A helical protein surface that mixes greasy and charged side chains sets a binder two chemical tasks at once. It has to cover methionine, valine, alanine and leucine closely enough to exclude water, while leaving the neighboring glutamates, arginines and lysines either solvated or paired. That was the problem posed by this site on a bacterial S-adenosylmethionine tRNA ribosyltransferase, and the binder facing it was a nanobody of 126 residues.

The target sequence, which may be a single domain of the protein: MGTLEDMVIAACVLEMARERGPGKTLCPSEVARRLDPEDWEPLMPRVRLAAAKLAAERKVRVTQQGVEVDPLLVSGPFRIGVVAAE

The starting nanobody: QVQLQESGGGLVQAGGSLTLSCAVSGLTFSRYNMGWFRQAPGKEREFVAAIDRVGDTTYYTDSVKGRFTISRDNAKNTVFLQMNSLKPEDTAVYYCAAFRPLPRPSPSGSGVEFYWGQGTQVTVSS

Every structure and binding change here was predicted by computer, and none was measured in a lab. Residues are numbered sequentially along each chain, without an antibody numbering scheme.

In the starting model, nanobody Y59 in CDR2 and F99 in CDR3 shared a nonpolar patch that included target M7, V8, A10 and A11. Nearby, D52, R53 and D56 of CDR2 formed salt bridges with target R18, E15 and K59, respectively, while the CDR3 backbone hydrogen-bonded to target R34 and L35. A script chose the substitutions, all in the nanobody, and built each mutant on the best design so far, which I call the template.

For binding to the target, F99M was predicted to be very harmful. F99 had rested against target V8 and A11, and with methionine there the nanobody could not be placed reliably. Both side chains are hydrophobic, so the result suggests that this spot needed the breadth and rigidity of a ring as well.

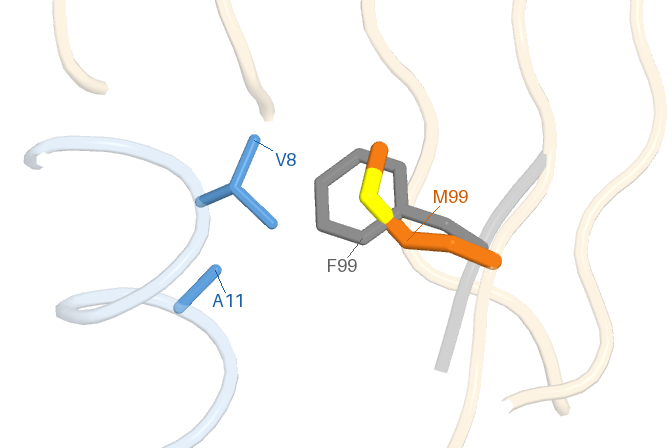
F99M overlaid on the template's pose, with the old side chain in gray, the new one in orange, and target V8 and A11 in blue. In every panel, a dashed line is a polar contact in that particular model; the text follows the consensus of the predictions, so the two can differ.

The R53Y change hurt predicted binding. The arginine had paired with target E15 while sitting close to the like charge of target R18. Tyrosine lay against both, and framework F37 picked up a contact with target M7. Relieving the repulsion apparently did not make up for losing the salt bridge in this setting.

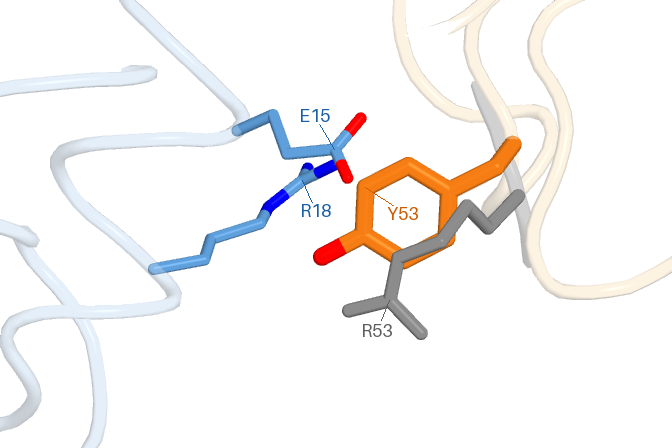
R53Y beside target E15 and R18.

In the model, G111P strongly destabilized the complex with the target. G111 in CDR3 had shared a main-chain hydrogen bond with target L35, and the mutant had no dependable binding geometry. Proline lacks an amide hydrogen and cannot adopt many of glycine's backbone angles, either of which could have disrupted that pairing.

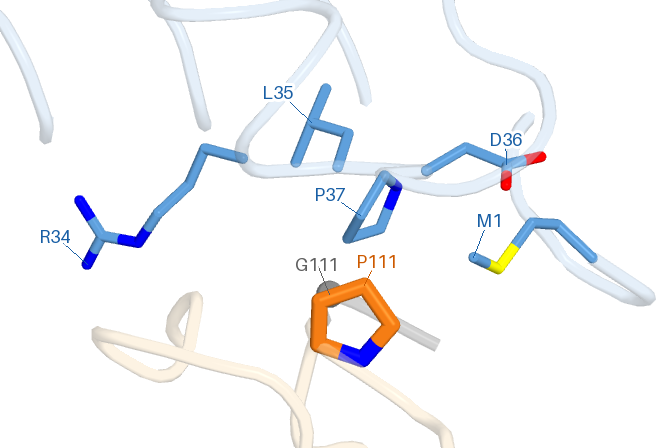
G111P superimposed on the template's pose, near target R34, L35, D36 and P37.

For predicted binding, R53L/G111S was highly damaging. Leucine could not keep the salt bridge to target E15, and serine added a side chain where the nanobody backbone met target L35. No trustworthy complex emerged, so the damage could not be divided between the two substitutions.

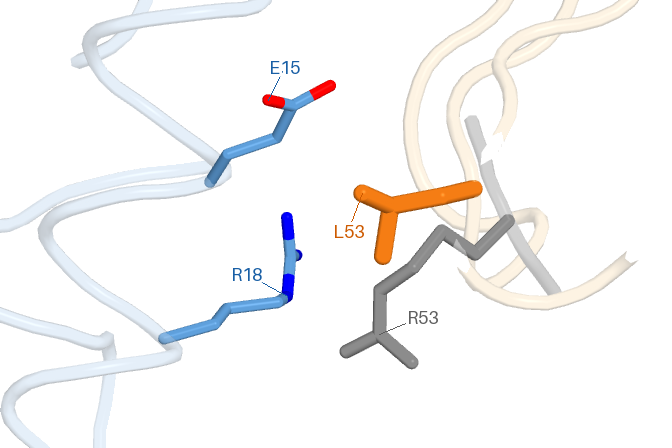
The R53L substitution with target E15 and R18.

The Y59R/F99M change badly hurt computed binding. Y59 had covered target M7, A10, A11 and L54, an unpromising place for a charged arginine. However, F99M alone had already left the nanobody without a convincing placement, so the same result here said little about position 59.

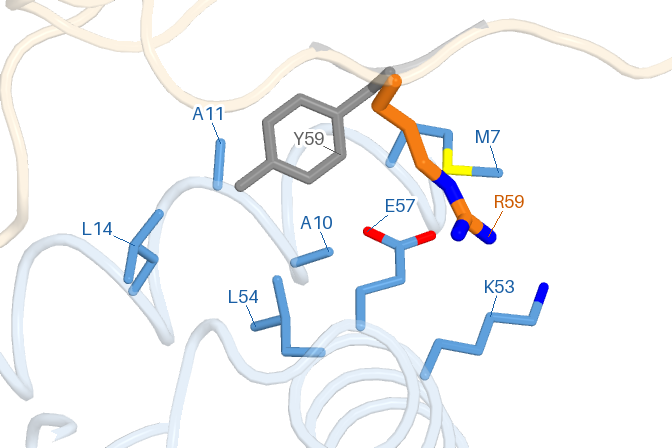
Y59R laid over the template's pose, with target residues including M7, A10, A11 and L54.

V54I was predicted to stabilize the complex. The valine in CDR2 had made no consistent contact with the target, whereas isoleucine, larger by one carbon, reached target R18. Arginine carries its charge at the end of a hydrocarbon stalk and can accept a nonpolar neighbor, which probably explains the gain. This mutant became the template.

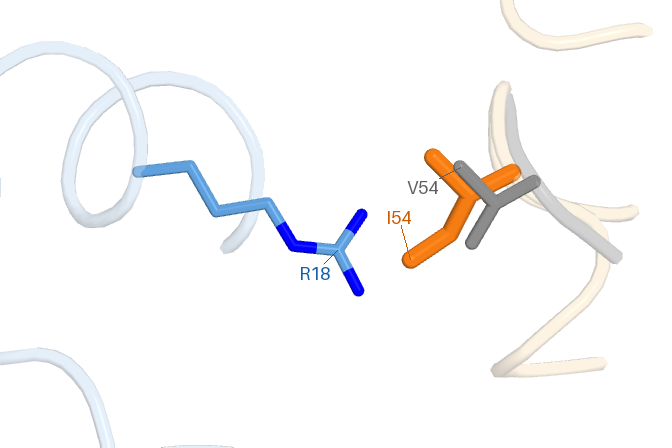
V54I next to target R18.

For binding to the target, G111P on the new template was again predicted to be very harmful. The glycine's backbone link to target L35 gave way to a complex too uncertain to interpret. The added contact in CDR2 evidently could not compensate for a proline in this part of CDR3.

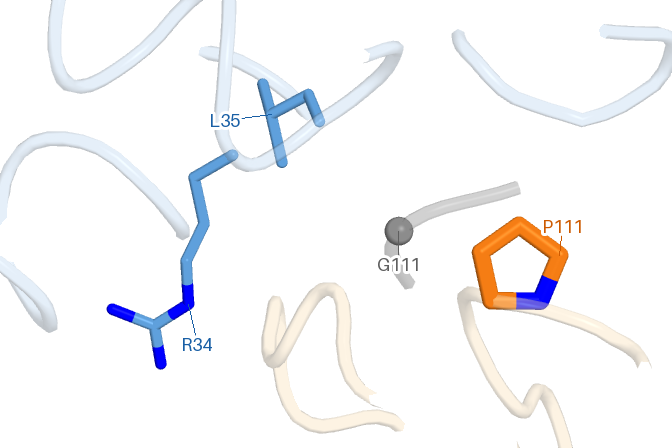
G111P overlaid on the template's pose beside target R34 and L35.

The S110K/F114L change sharply reduced expected binding. S110 had only grazed target L35, while F114 had leaned on target T3 and V8. Shrinking that ring may have uncovered nonpolar surface, and the long, charged lysine may have fitted poorly. With no reliable structure and neither substitution tested alone, both explanations remained open.

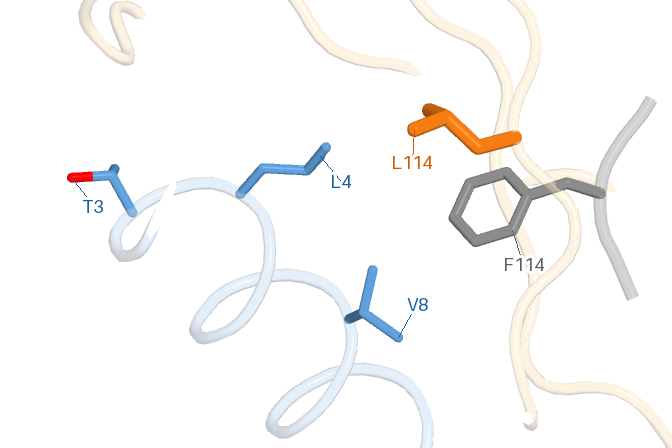
The F114L substitution with target T3, L4 and V8.

D52M greatly destabilized the modelled complex. The aspartate had formed a salt bridge with target R18, and the mutant could not be docked with any certainty. Methionine both removed the charge and lengthened the side chain, so lost attraction, crowding or a change in the shape of CDR2 could each have contributed.

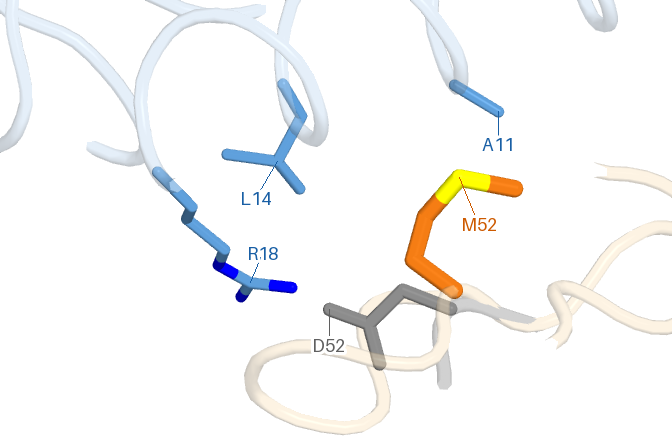
D52M superimposed on the template's pose, with target A11, L14 and R18.

For computed binding, R53W/I54D was severely harmful. It removed the arginine paired with target E15 along with the isoleucine lying against target R18. An aspartate near that target arginine might look attractive on paper, but the prediction offered no credible arrangement in which to check for a new pair, and neither substitution could be singled out.

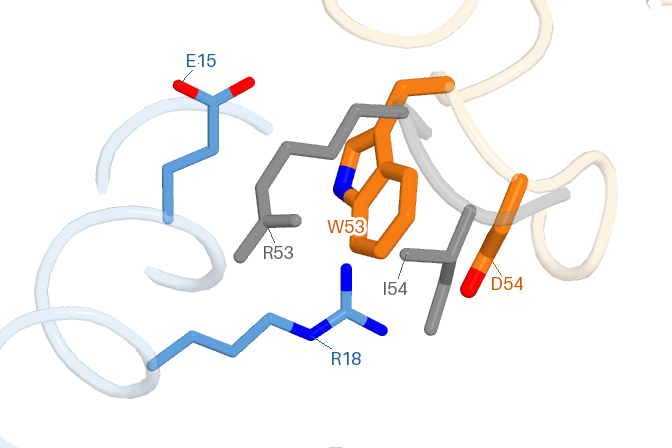
R53W/I54D with target E15 and R18.

The V112P change hurt predicted binding greatly. V112 had only brushed target L4, V8, C12 and L35, yet replacing it left the nanobody's position unresolved. Such light contacts hardly explain so large an effect. More plausibly, proline distorted the backbone next to G111 and its hydrogen bond to the target.

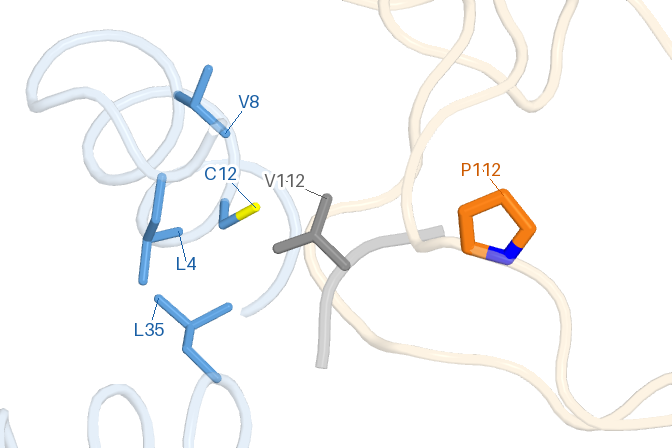
V112P laid over the template's pose among target L4, V8, C12 and L35.

P103L left the predicted stability of the complex essentially unchanged. Proline and leucine each made only glancing contact with target R34, suggesting that this CDR3 position had room for another nonpolar side chain but little to offer it. The template kept its proline.

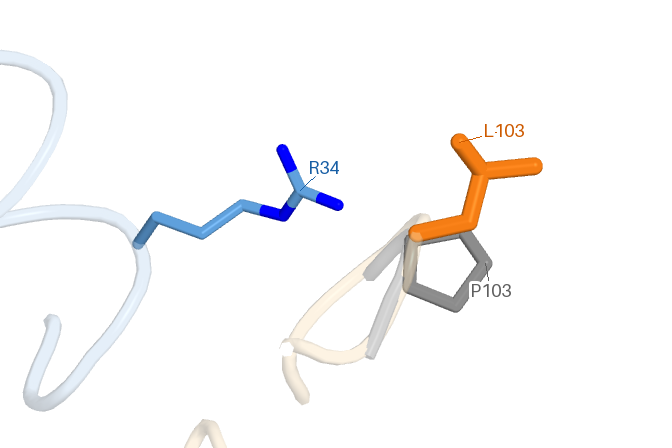
P103L near target R34.

For binding to the target, N33W was computed to be very harmful. The small CDR1 asparagine had scarcely reached target A11, whereas tryptophan pressed against target A11, L14 and E15 and hydrogen-bonded to the glutamate. But the whole nanobody shifted. Its A50 and V112 gained contacts with target M7 and V8, while I54 came away from target R18 and D56 lost both its salt bridge and its backbone hydrogen bond to target K59. The bulky ring seems to have made its own contacts at the expense of those in CDR2.

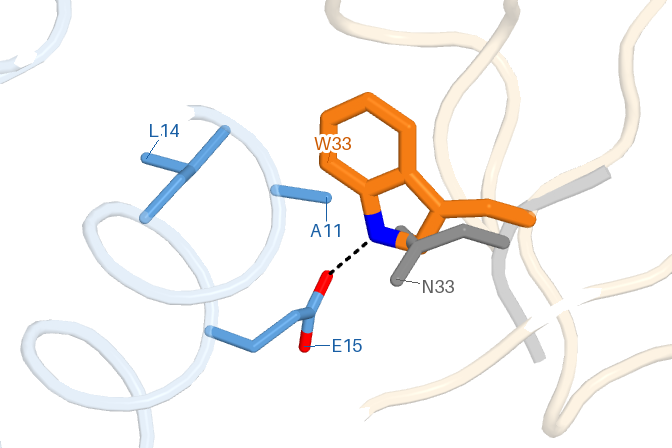
N33W with target A11, L14 and E15.

The T57S/P103D change hurt modelled binding. Serine, which lacks threonine's methyl group, stayed against target K59 but lost target L14. The new aspartate formed a salt bridge with target R34 while also approaching the negative charge of target E19. Lost packing, charge repulsion or both may have outweighed the new pair.

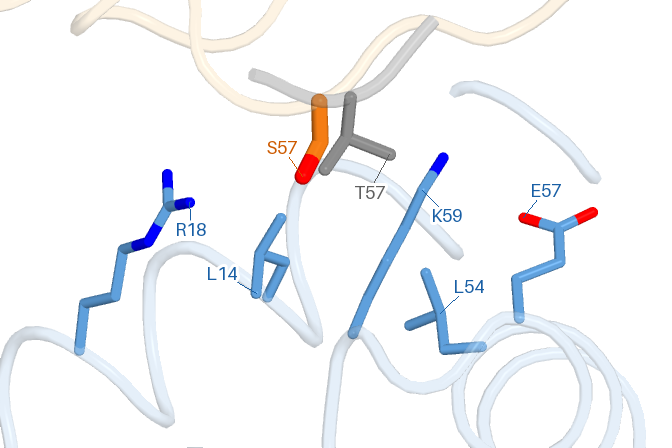
The T57S substitution with target L14, R18, L54, E57 and K59.

G109F was predicted to destabilize the complex severely. G109 had no lasting contact with the target, and the mutant gave no well-defined binding mode, so contacts did not explain the loss. The CDR3 loop may have needed glycine's flexibility or small size to take up its shape.

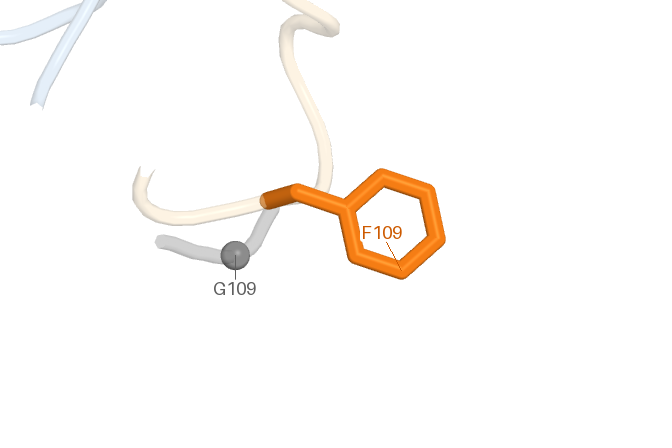
G109F, with no target residue close enough to be drawn.

For predicted binding, Y59W was beneficial. Tryptophan kept the tyrosine's contacts with target M7, A10 and A11 and exchanged target L54 for L14. Its neighbors adjusted: nanobody F99 traded target A11 for M7, V112 settled against target V8, and T57 lost its contact with target K59. Alanines leave shallow stretches on a helix, and the broader indole ring probably covered this one more fully. Y59W joined V54I in the template.

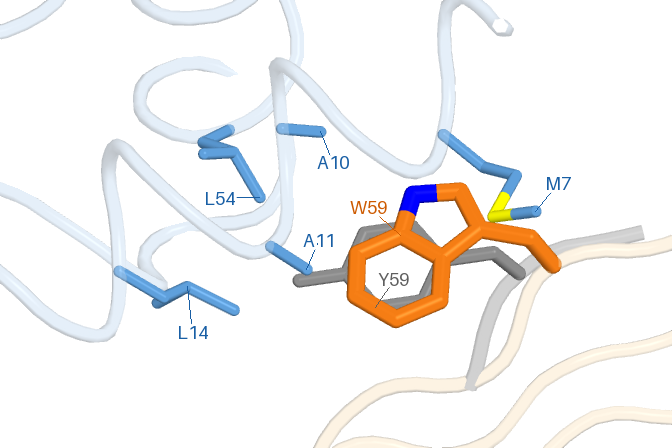
Y59W with target M7, A10, A11, L14 and L54.

The I54W/P101I change helped predicted binding. W54 lay across target E15 as well as R18, while I101 touched the same target residues as the proline had, C12, E15 and R34. Elsewhere, nanobody N33 gained a hydrogen bond to target E15, F37 reached target E5, and F99 recovered target A11.

The salt bridges from nanobody D52 to target R18 and from R53 to target E15 both disappeared, as did the close approach of R53 to target R18. Those particular pairs were therefore dispensable in this arrangement, perhaps because broader packing and the new hydrogen bond made up for them. Neither substitution could be credited alone, and both were carried into the template.

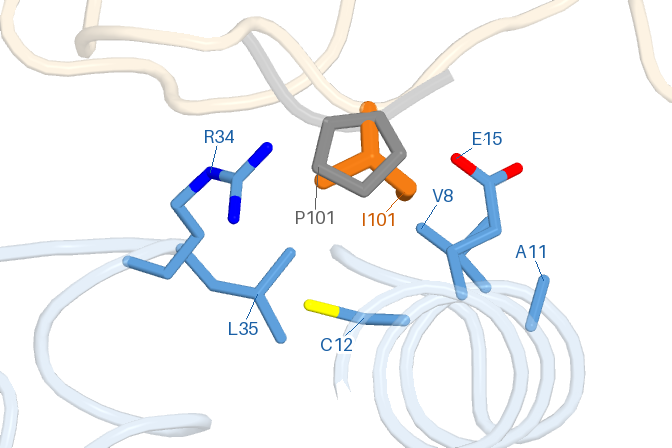
The P101I substitution with target residues including C12, E15 and R34.

P105W destabilized the computed complex. In this template the proline sat against target P37, and tryptophan did the same without finding another partner. The contacts gave no clear reason for the decline, though proline's stiffness may have helped to hold the loop in shape.

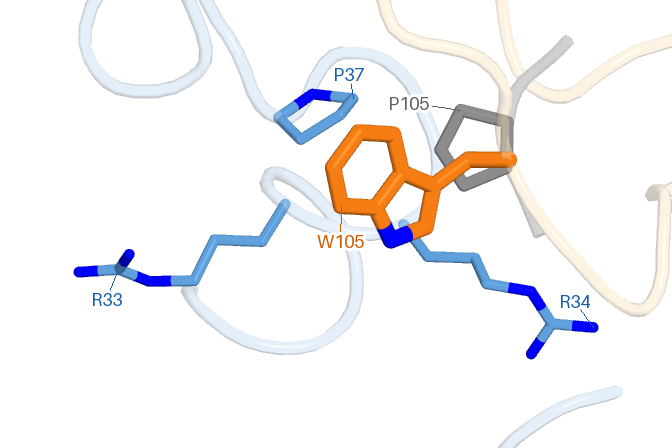
P105W near target R33, R34 and P37.

For binding to the target, N33D was predicted to be harmful. The hydrogen bond to target E15 vanished, leaving the aspartate in only faint contact with target A11. Asparagine's amide can donate a hydrogen bond to glutamate, whereas the similarly sized aspartate normally cannot and carries the same charge as that partner. Nanobody R53 regained its salt bridge with target E15, but this apparently did not cover the loss.

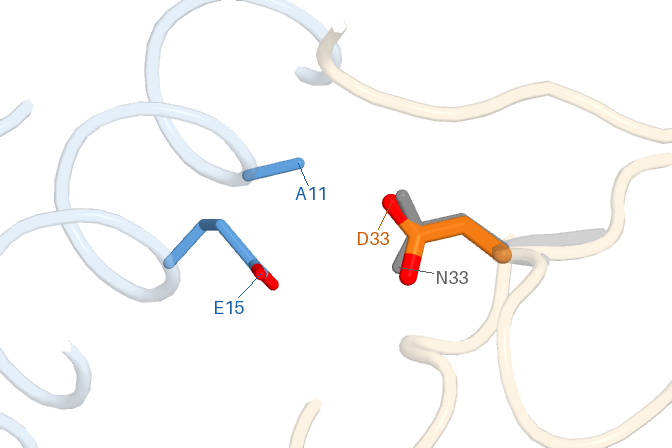
N33D with target A11 and E15.

The best design overall was V54W/Y59W/P101I relative to the start. It was predicted to bind far better than the starting nanobody, with a confidently modelled interface.

Its sequence: QVQLQESGGGLVQAGGSLTLSCAVSGLTFSRYNMGWFRQAPGKEREFVAAIDRWGDTTWYTDSVKGRFTISRDNAKNTVFLQMNSLKPEDTAVYYCAAFRILPRPSPSGSGVEFYWGQGTQVTVSS

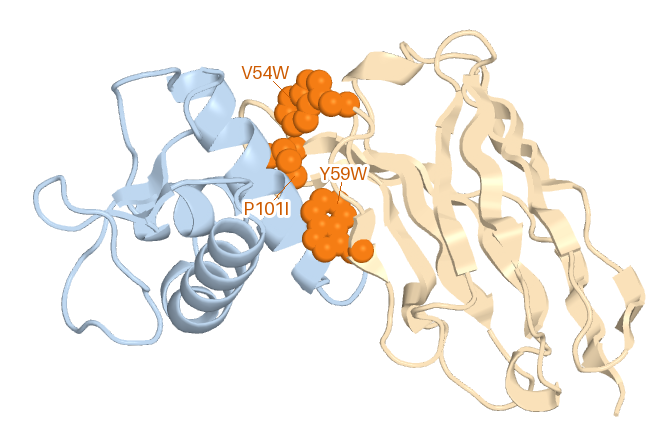
The whole final complex, with the target in pale blue, the nanobody in pale orange, and the side chains of V54W/Y59W/P101I as orange spheres.

Taken together, the predictions favored aromatic cover for the target's nonpolar helix face. Nanobody W59 lay over target M7, A10, A11 and L14, and F99 over target M7, V8 and A11, supported by F37, F47, A50, T57, V112 and F114 of the binder. At the charged edge, the preferred design placed a large hydrophobic side chain, W54, across target E15 and R18, together with I101 against target C12, E15 and R34. It also gave those charges polar partners, with the small neutral donor N33 bonding to target E15 and the acidic D56 pairing with target R18. Binder D52 and R53 fared better than the replacements tried, even though their original salt bridges did not survive.

In CDR3, the predictions favored preserving the backbone that let L102 and P103 hydrogen-bond to target R34 and G111 to target L35. That meant keeping glycine at binder positions 109 and 111 and proline at 105, and keeping proline out of 112. They also argued against a flexible methionine in place of the ring at 99, and against great bulk or negative charge at 33. Larger side chains were favored where they extended the packing over the target's helix without pushing the rest of the nanobody out of place.